# Minibinder mutations against 6-phosphogluconolactonase

The target is 6-phosphogluconolactonase from Gammaproteobacteria.

Target sequence: MSLSSLAAARGLPLHQASSAAEQAQQLAERVAEALNRALSTSATASLALSGGRSPEAFLRQLDRQPVNWSRIRLTLVDERWVPDTHADSNAGLVRRCMPTALRSATWYGLYQGGAPQRQPESDAQAASAFLQAWLPLDVVVLGMGTDGHCASLFPEQPGLEARLARNAPALCEAVPGPQQAPRLTLTGAALRTARLQLLAISGEDKYQRLCDAFVGPATQWPVAAFLAPPLEIFYSPEG

Starting binder sequence: NSPGTEEENVALFARLLRQYPDSDRFNLLMEVLHAARDDPSEDDAELARRAAAHGIGGPDAMEFFRRLRAAQ

The predicted pose of the binder on its target:
Amino acid sequence: MSLSSLAAARGLPLHQASSAAEQAQQLAERVAEALNRALSTSATASLALSGGRSPEAFLRQLDRQPVNWSRIRLTLVDERWVPDTHADSNAGLVRRCMPTALRSATWYGLYQGGAPQRQPESDAQAASAFLQAWLPLDVVVLGMGTDGHCASLFPEQPGLEARLARNAPALCEAVPGPQQAPRLTLTGAALRTARLQLLAISGEDKYQRLCDAFVGPATQWPVAAFLAPPLEIFYSPEG
Amino acid sequence: NSPGTEEENVALFARLLRQYPDSDRFNLLMEVLHAARDDPSEDDAELARRAAAHGIGGPDAMEFFRRLRAAQ
């Protein structure tokens, strides 16, 4: 089955672009529209962003959007357990790409670190306590790995099913990432309860993986847990 | 068993989504069907009994399972 047919059957909007630049612009405009809509009825709006290698063009376009960033509560979907000066930091990526937003937004970066003996679990507990007041998130922007993971919710990870649940006991957990490197991840309690969820993928391999996830188990393809309204999908053949 | 045409598979998928509008229930259906596909010793009658124990099943779910198996 094609992605278009699968998305339509689930009632999920599918935004198709011909290039990575067009996808980045479409996604940035959709995020800005949703944030401005939330601000028309609320004093603040909340946004959680994904990092990684792909999102620089999107993040730079988003920083140019006509959003009153002083009213935005900005956080991450997941984070590497490293300082924001590290090349792998998602907070570092947002800082480099979104200087206008970070000048005035209320920022929560997940990684706190700093103290001797501090553990990733301490940062996850702090994030869960802090972010409780930000729920439901107004907008969540997700990517997907070639293994079908979203955030740091990896296939066959111990405790994955509970972590994907809308009623997961914590909003943020510390988990092992690739090569056992610690990750901080928002759970289904924060991500699947968001008022708008946006999934951006590119390339033939991710196209096929997302199609597999529409009819596959969430334990194998964690993205499957998100394939319901209010999700919207952004696809480009070129990444 | 046949993997079905594209149009037939889309129509079946749409019927299952109407029967399982809760995404967590649909995910449970997919967990059960994929587990059964991975066990070649389980027949359709045993799958139907095991699915019914989870409160899922019926002719559309069984047809979807047969098409998943045929497409391997």
């Amino acid at each position: 089955m094609s992605l278009s047919s699968l998305a339509a059957a689930r009632g999920l909007p599918l935004h198709q672009a011909s290039s990575a630049a067009e996808q980045a612009q479409q996604l940035a405009e959709r995020v800005a529209e949703a944030l401005n809509r939330a601000l028309s009825t609320s004093a603040t709006a909340s946004l959680a962003l994904s990092g990684g290698r792909s999102p620089e063009a999107f993040l730079r376009q988003l920083d140019r959007q006509p959003v009153n960033w002083s009213r935005i509560r900005l956080t991450l979907v997941d984070e590497r357990w490293v300082p924001d000066t590290h090349a792998d930091s998602n907070a570092g990526l947002v800082r480099r790409c979104m200087p206008t937003a970070l000048r005035s937004a209320t920022w929560y970066g997940l990684y706190q670190g700093g103290a001797p003996q501090r553990q990733p679990e301490s940062d996850a507990q702090a994030a869960s306590a802090f972010l409780q007041a930000w729920l439901p998130l107004d907008v969540v922007v997700l990517g997907m790995g070639t293994d079908g993971h979203c955030a740091s919710l990896f296939p066959e990870q111990p405790g994955l099913e509970a972590r994907l649940a809308r009623n997961a006991p914590a909003l943020c957990e510390a988990v092992p990432g690739p090569q056992q490197a610690p990750r901080l991840t928002l759970t289904g309690a924060a991500l699947r309860t968001a008022r708008l969820q946006l999934l951006a993928i590119s390339g033939e391999d991710k196209y096929q993986r997302l199609c597999d996830a529409f009819v596959g188990p969430a334990t194998q393809w964690p993205v499957a847990a998100f394939l319901a309204p209010p999700l919207e999908i952004f696809y480009s053949p070129e990444g | 068993n046949s993997p079905g045409t594209e149009e037939e598979n889309v129509a079946l998928f749409a019927r299952l989504l109407r029967q399982y509008p809760d995404s967590d229930r649909f995910n449970l259906l997919m967990e059960v069907l994929h587990a059964a596909r991975d066990d070649p010793s389980e027949d359709d009658a045993e799958l139907a009994r095991r699915a019914a124990a989870h409160g899922i099943g019926g002719p559309d779910a069984m047809e979807f399972f047969r098409r998943l198996r045929a497409a391997q």

Every effect described here comes from comparing how predicted interfaces score, so structures and outcomes alike are computed, not measured.

1. F64N, in helix 4 of the binder, scores below the starting design, which remains the current lead. F64 rests against the target's V215, whereas the asparagine mutant cannot be placed on the target with confidence. A short, polar amide is probably a poor substitute for an aromatic ring when the partner is a purely hydrophobic side chain.

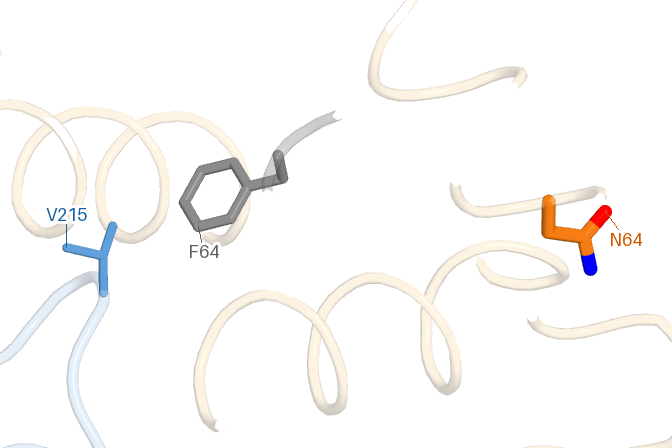
F64N beside target V215, with the mutant laid onto the earlier design's pose; in the close-ups the old side chain is gray, the new one orange and target residues blue. These views use one predicted model apiece and draw its polar contacts as dashes; the text follows the consensus of the predictions, so the two can differ.

2. F13M, in helix 1, is predicted to weaken binding, so F13 stays. The ring lies among target M1, L6, A9, R10, F214 and V215, bridging the N-terminal segment and a stretch much later in the chain. With methionine there is no reliable model of the complex. Hydrophobicity alone seems insufficient here, and the site may need the breadth and rigidity of the ring.

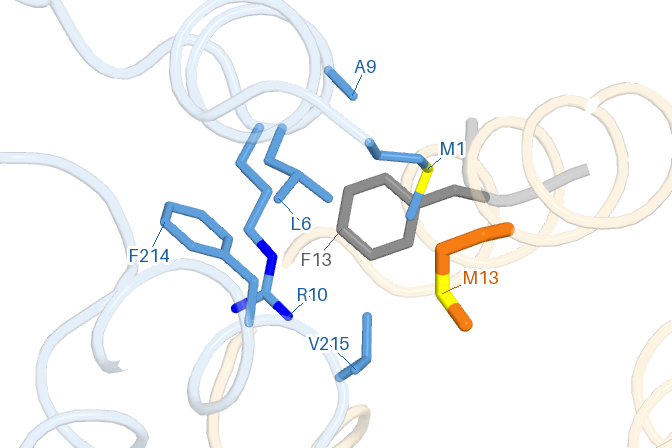
F13M among target M1, L6, A9, R10, F214 and V215.

3. L17V, a turn further along helix 1, scores far above the current lead and takes its place. Leucine touches target A9 and R10; valine keeps only R10, while binder V10 gains a contact with target S5. The shorter side chain may let helix 1 settle more comfortably against the target's N-terminal helix, which would explain how a residue can touch less and still improve the design.

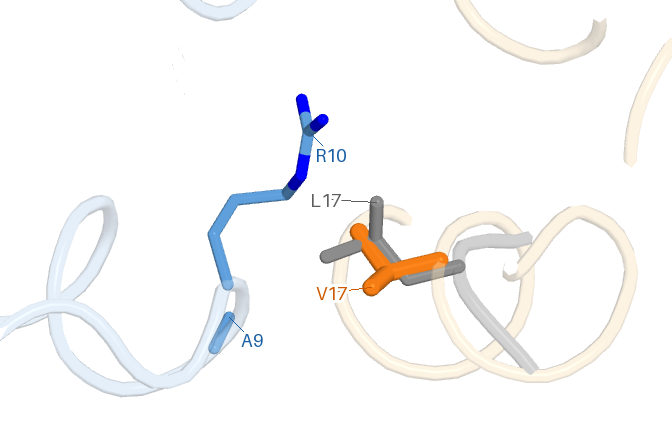
L17V next to target A9 and R10.

4. M30L, in helix 2, scores far below the current lead and is dropped. M30 lies against target V215, and the mutant has no dependable docked position. Leucine is similar in size and also hydrophobic, so shape is the likely difficulty: a branched side chain may not fit where the slender, flexible methionine does.

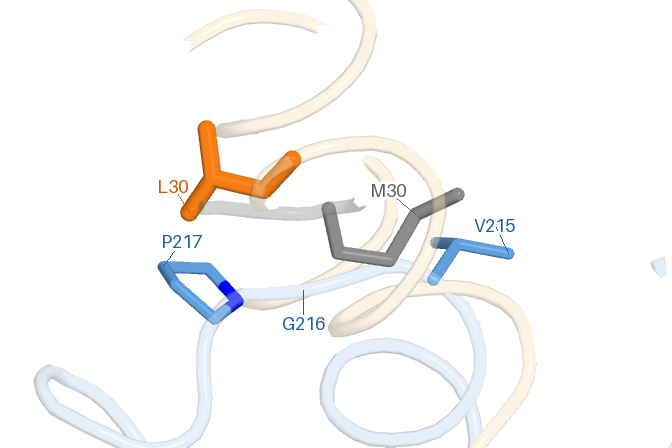
M30L near target V215, G216 and P217, overlaid on the earlier design's pose.

5. S23I, early in helix 2, is predicted to strengthen binding and is carried forward with L17V. Serine only grazes target R10, R192 and A228, whereas isoleucine makes nonpolar contact with L227 and A228 in a target loop. Binder N27 also comes to lie against target A224 and hydrogen-bonds to its backbone, although binder E31 loses its bond to the backbone of target T219. The new contacts apparently outweigh that loss.

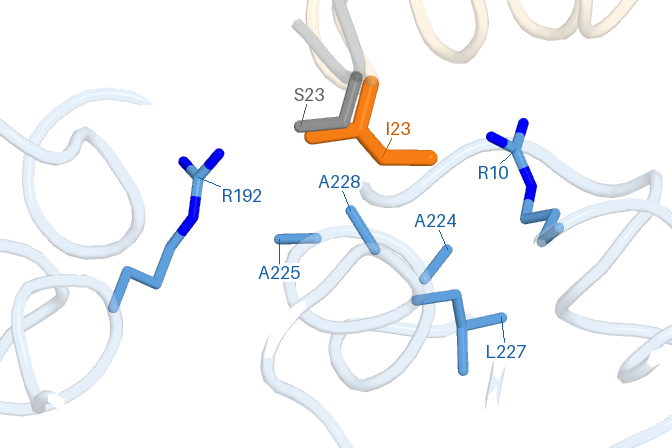
S23I with target R10, R192, A224, A225, L227 and A228.

6. F26D, in helix 2, scores far below the current lead. The F26 ring leans on target R10, and with aspartate the binder's placement becomes uncertain. One might expect a carboxylate to pair well with arginine, but arginine also offers an aliphatic stem and a flat guanidinium group, both good partners for a ring. That seems to be how R10 is used here, and F26 is retained.

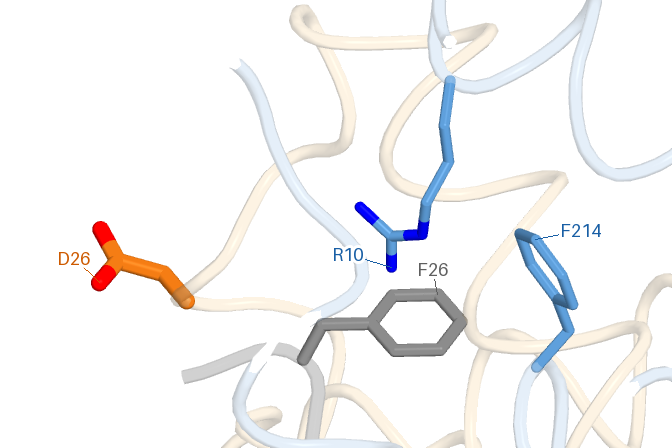
F26D beside target R10 and F214, superposed on the earlier design's pose.

7. I23Y with N27Y, both in helix 2, is predicted to weaken binding greatly, and neither is kept. Y23 trades target L227 and A228 for R10, A224 and A225, hydrogen-bonding to the backbone of those alanines. Y27 gives up asparagine's hold on target A224 and touches A218 instead. Binder H34 gains packing against target V215, but binder F26 loses R10 and M30 loses G216. The bulky rings appear to displace more useful contacts than they create, though their separate effects cannot be told apart.

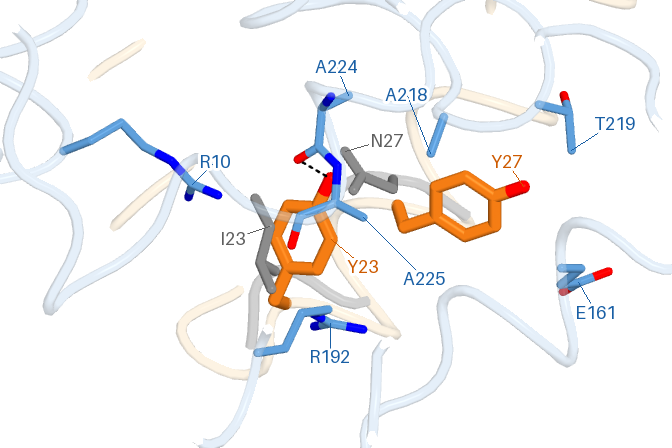
I23Y and N27Y amid target residues including R10, A218, A224 and A225.

8. E6F, in helix 1, scores far below the current lead and is set aside. E6 sits against target M1 and hydrogen-bonds to the backbone at the target's N-terminus. The mutant gives no trustworthy bound arrangement. Phenylalanine could in principle touch the methionine, but it cannot replace the hydrogen bonding, which suggests that the polar end of glutamate matters.

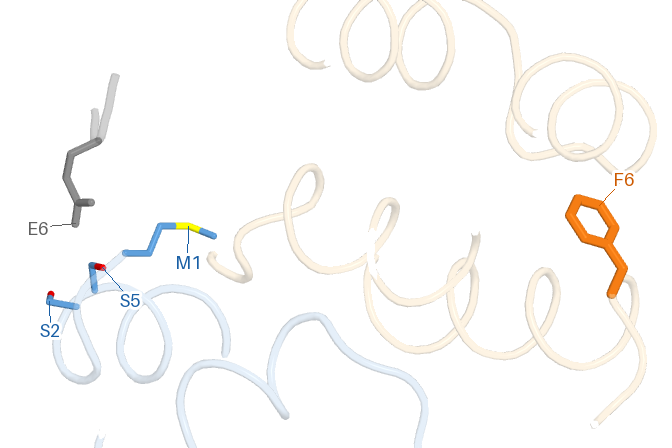
E6F near target M1, S2 and S5, shown in the earlier design's pose.

9. A36G in helix 2, together with A61V in helix 4, scores above the current lead, and both mutations are carried forward. Neither position makes a consistent contact with the target before or after, so the contacts do not explain the gain. A change in how the binder's own helices sit is possible, but neither mutation can be credited individually.

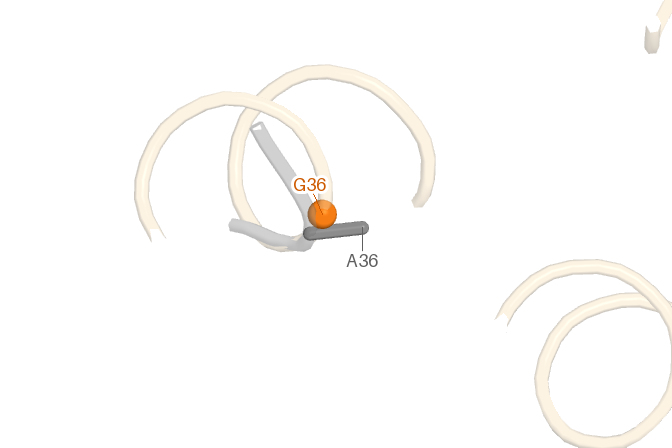
A36G, with no target residue close enough to be drawn.

10. H34F in helix 2, with D44E in helix 3, scores far below the current lead, which stands. H34 hydrogen-bonds to the backbone of target V215 and lies along G216 and P217; F34 has no lasting contact with the target. Position 44 has none with either side chain. Losing histidine's polar ring is therefore the more plausible cause, although the pair does not isolate it.

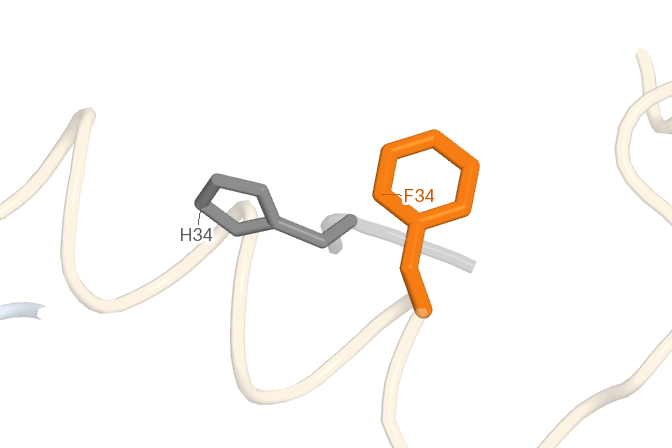
H34F, with the old binder laid onto the new pose and no target residue near enough to show.

11. F26V is predicted to weaken binding sharply and is not adopted. It removes the ring that meets target R10, and the complex is no longer modelled with confidence. Valine is hydrophobic and uncharged, so the earlier result with aspartate is unlikely to reflect charge alone. Both replacements lack the reach and flat face of phenylalanine.

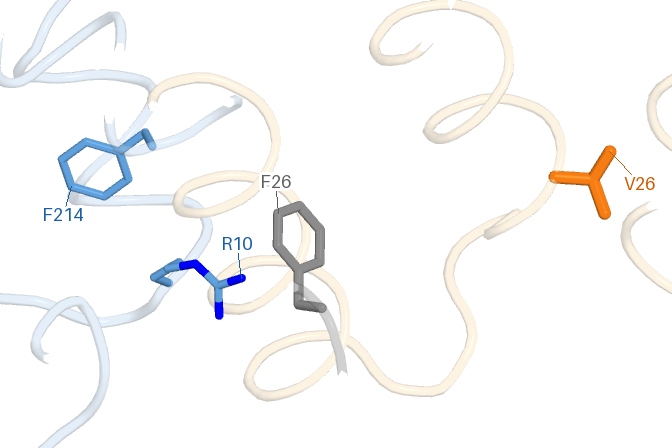
F26V beside target R10 and F214, overlaid on the earlier design's pose.

12. F26D, now in a binder carrying A36G and A61V, again scores far below the current lead. As in mutant 6, replacing the ring against target R10 leaves no convincing pose. Whatever those added mutations contribute, it does not compensate for the change at position 26.

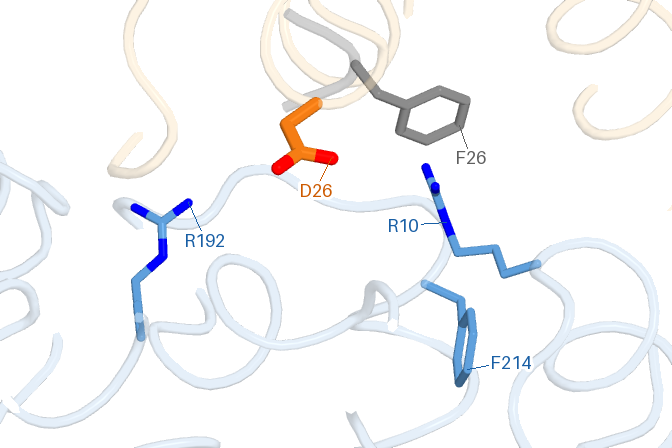
F26D with target R10, R192 and F214, superposed on the earlier design's pose.

13. F13Q combined with M30L scores far below the current lead and is discarded. Q13 only brushes the target residues that F13 fits against: M1, L6, A9, R10, F214 and V215. L30 keeps methionine's contacts with target V215 and G216, but binder N27 loses its packing against A224, and binder F64 parts from V215. The loosened fit at position 13 looks costly, yet M30L alone scores poorly in mutant 4, so glutamine cannot take all the blame.

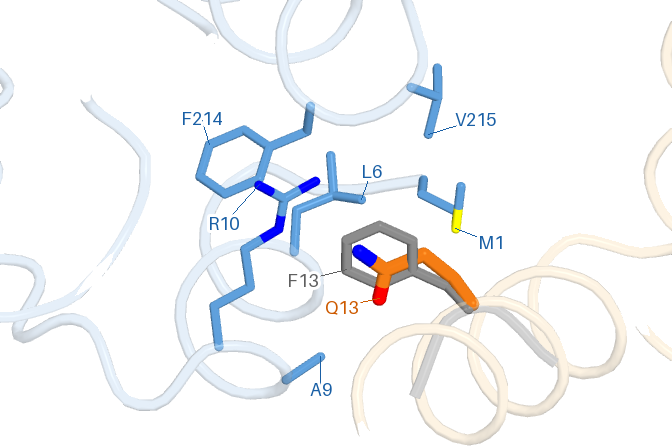
F13Q among target M1, L6, A9, R10, F214 and V215.

14. E31L, in helix 2, is predicted to weaken binding substantially, so glutamate stays. In the current lead E31 simply rests against target P217, a contact that leucine might be expected to manage, yet the mutant cannot be docked reliably. That contact does not account for the loss. E31 does hydrogen-bond to target A218 and T219 in the starting design, hinting that these surroundings suit a polar side chain.

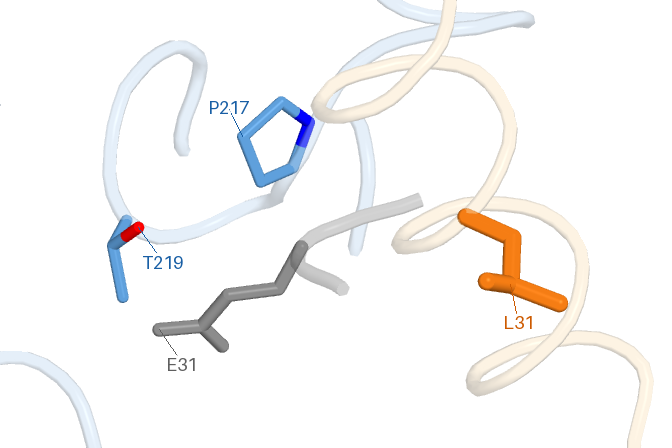
E31L near target P217 and T219, shown in the earlier design's pose.

15. V32I, the next position in helix 2, scores about level with the current lead, which is left unchanged. Neither valine nor isoleucine engages the target in any sustained way. An extra carbon on a similar branched side chain, outside the contact surface, seems to make little difference.

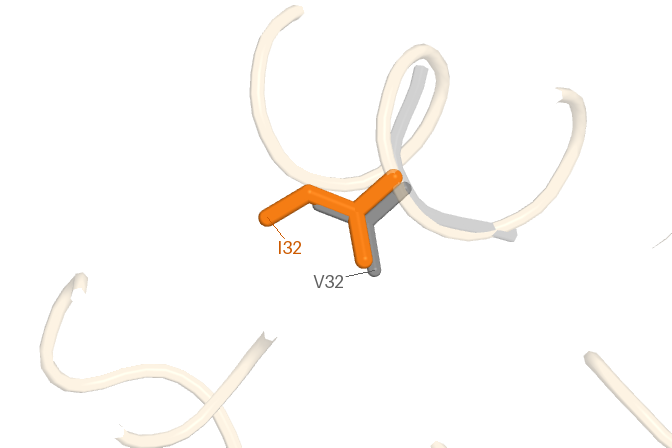
V32I, with no target residue within drawing range.

16. E6L with M30Q scores far below the current lead, and both are dropped. E6 touches target M1 and hydrogen-bonds to the backbone of S2, while M30 covers target V215 and G216. The mutant's pose is too uncertain to read new contacts from. It puts a nonpolar residue at a hydrogen-bonding site and a polar one at a hydrophobic site, and either could be responsible.

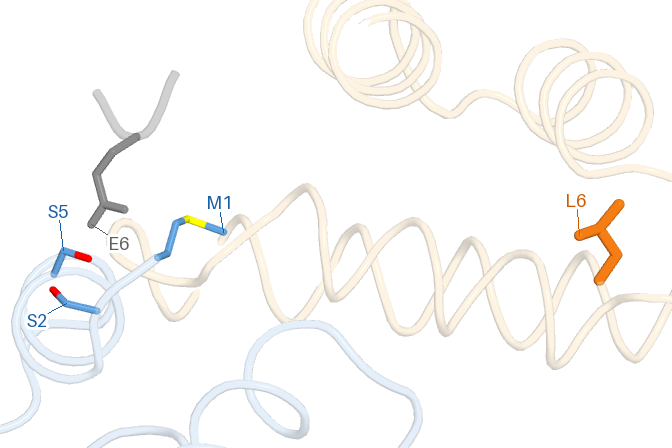
E6L near target M1, S2 and S5, overlaid on the earlier design's pose.

17. N27Y with M30L is predicted to weaken binding greatly, and the current lead holds. N27 normally touches target A224 and bonds to its backbone, with M30 against target V215 and G216; the mutant has no well-defined placement. M30L could be sufficient to explain this. N27Y appears here and in mutant 7, each time with a partner, so its own cost is unresolved.

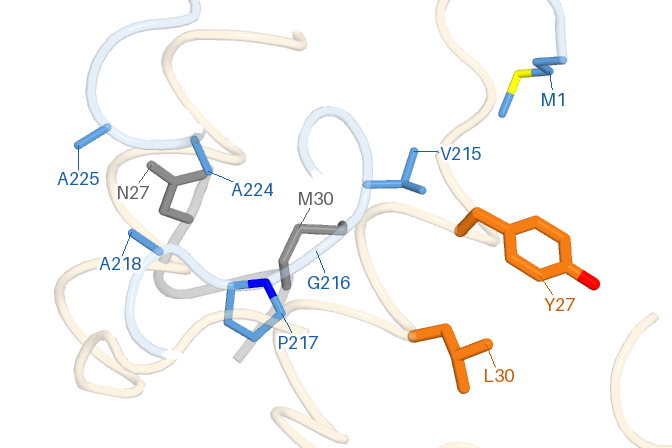
N27Y and M30L in the earlier design's pose, with target residues including V215, G216, A218 and A224.

18. A14W, in helix 1, scores far below the current lead and is not kept. A14 just skims target A9, and with tryptophan no credible complex emerges. The light contact probably marks a narrow gap between binder and target helices, with too little room for an indole ring.

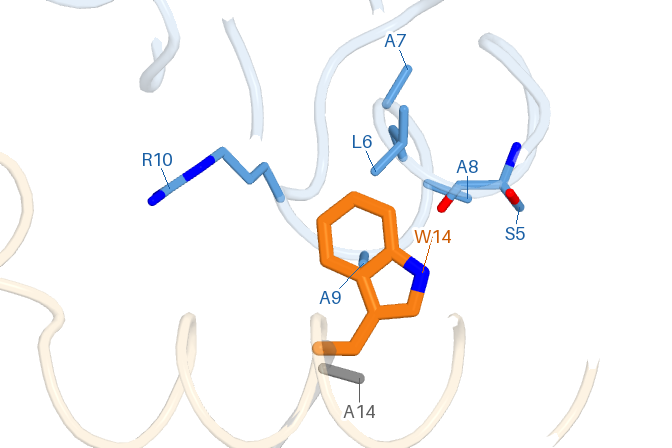
A14W alongside target S5 through R10, superposed on the earlier design's pose.

The best design overall is mutant 9, which carries L17V, S23I, A36G and A61V. It scores far above the starting design, and its interface is predicted with confidence.

Final binder sequence: NSPGTEEENVALFARLVRQYPDIDRFNLLMEVLHAGRDDPSEDDAELARRAAAHGIGGPDVMEFFRRLRAAQ

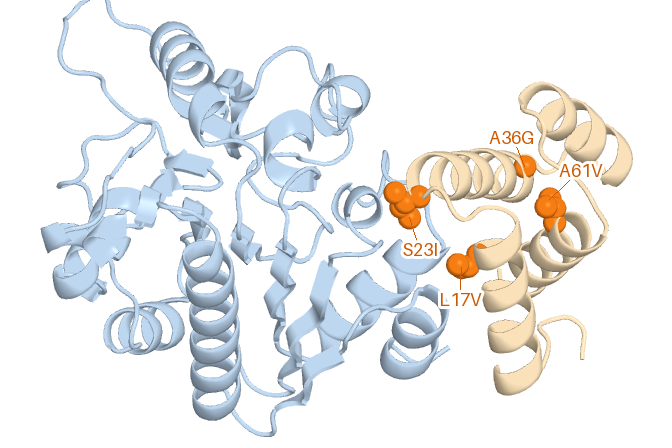
The whole final complex, with the target pale blue, the binder pale orange and the side chains that differ from the start as orange spheres.

The predictions favor a binder that holds both the target's N-terminal segment and its stretch from F214 to A228. On binder helix 1, they favor phenylalanine at 13 to bridge those regions, glutamate at 6 to hydrogen-bond to the backbone of target S2, and compact residues facing the target helix: alanine at 14 and valine at 17. Binder N9 and V10 add contact with target M1, and V10 also with S5.

On helix 2, the preferred side chains are isoleucine at 23 against target L227 and A228, phenylalanine at 26 against R10, methionine at 30 over V215 and G216, and glutamate at 31 beside P217. Binder F64 joins from helix 4 to cover target V215. Binder N27 and H34 supply hydrogen bonds to the target backbone and look worth keeping, though both are changed only in pairs. Binder D24 forms a salt bridge with target R192 whose importance is untested. G36 and V61 are favored together, for reasons the contacts do not reveal.

The predictions argue against replacing the binder's interface phenylalanines with smaller or polar residues, putting leucine at 30, making positions 6 or 31 hydrophobic, and adding large rings at 14 or at 23 and 27 together.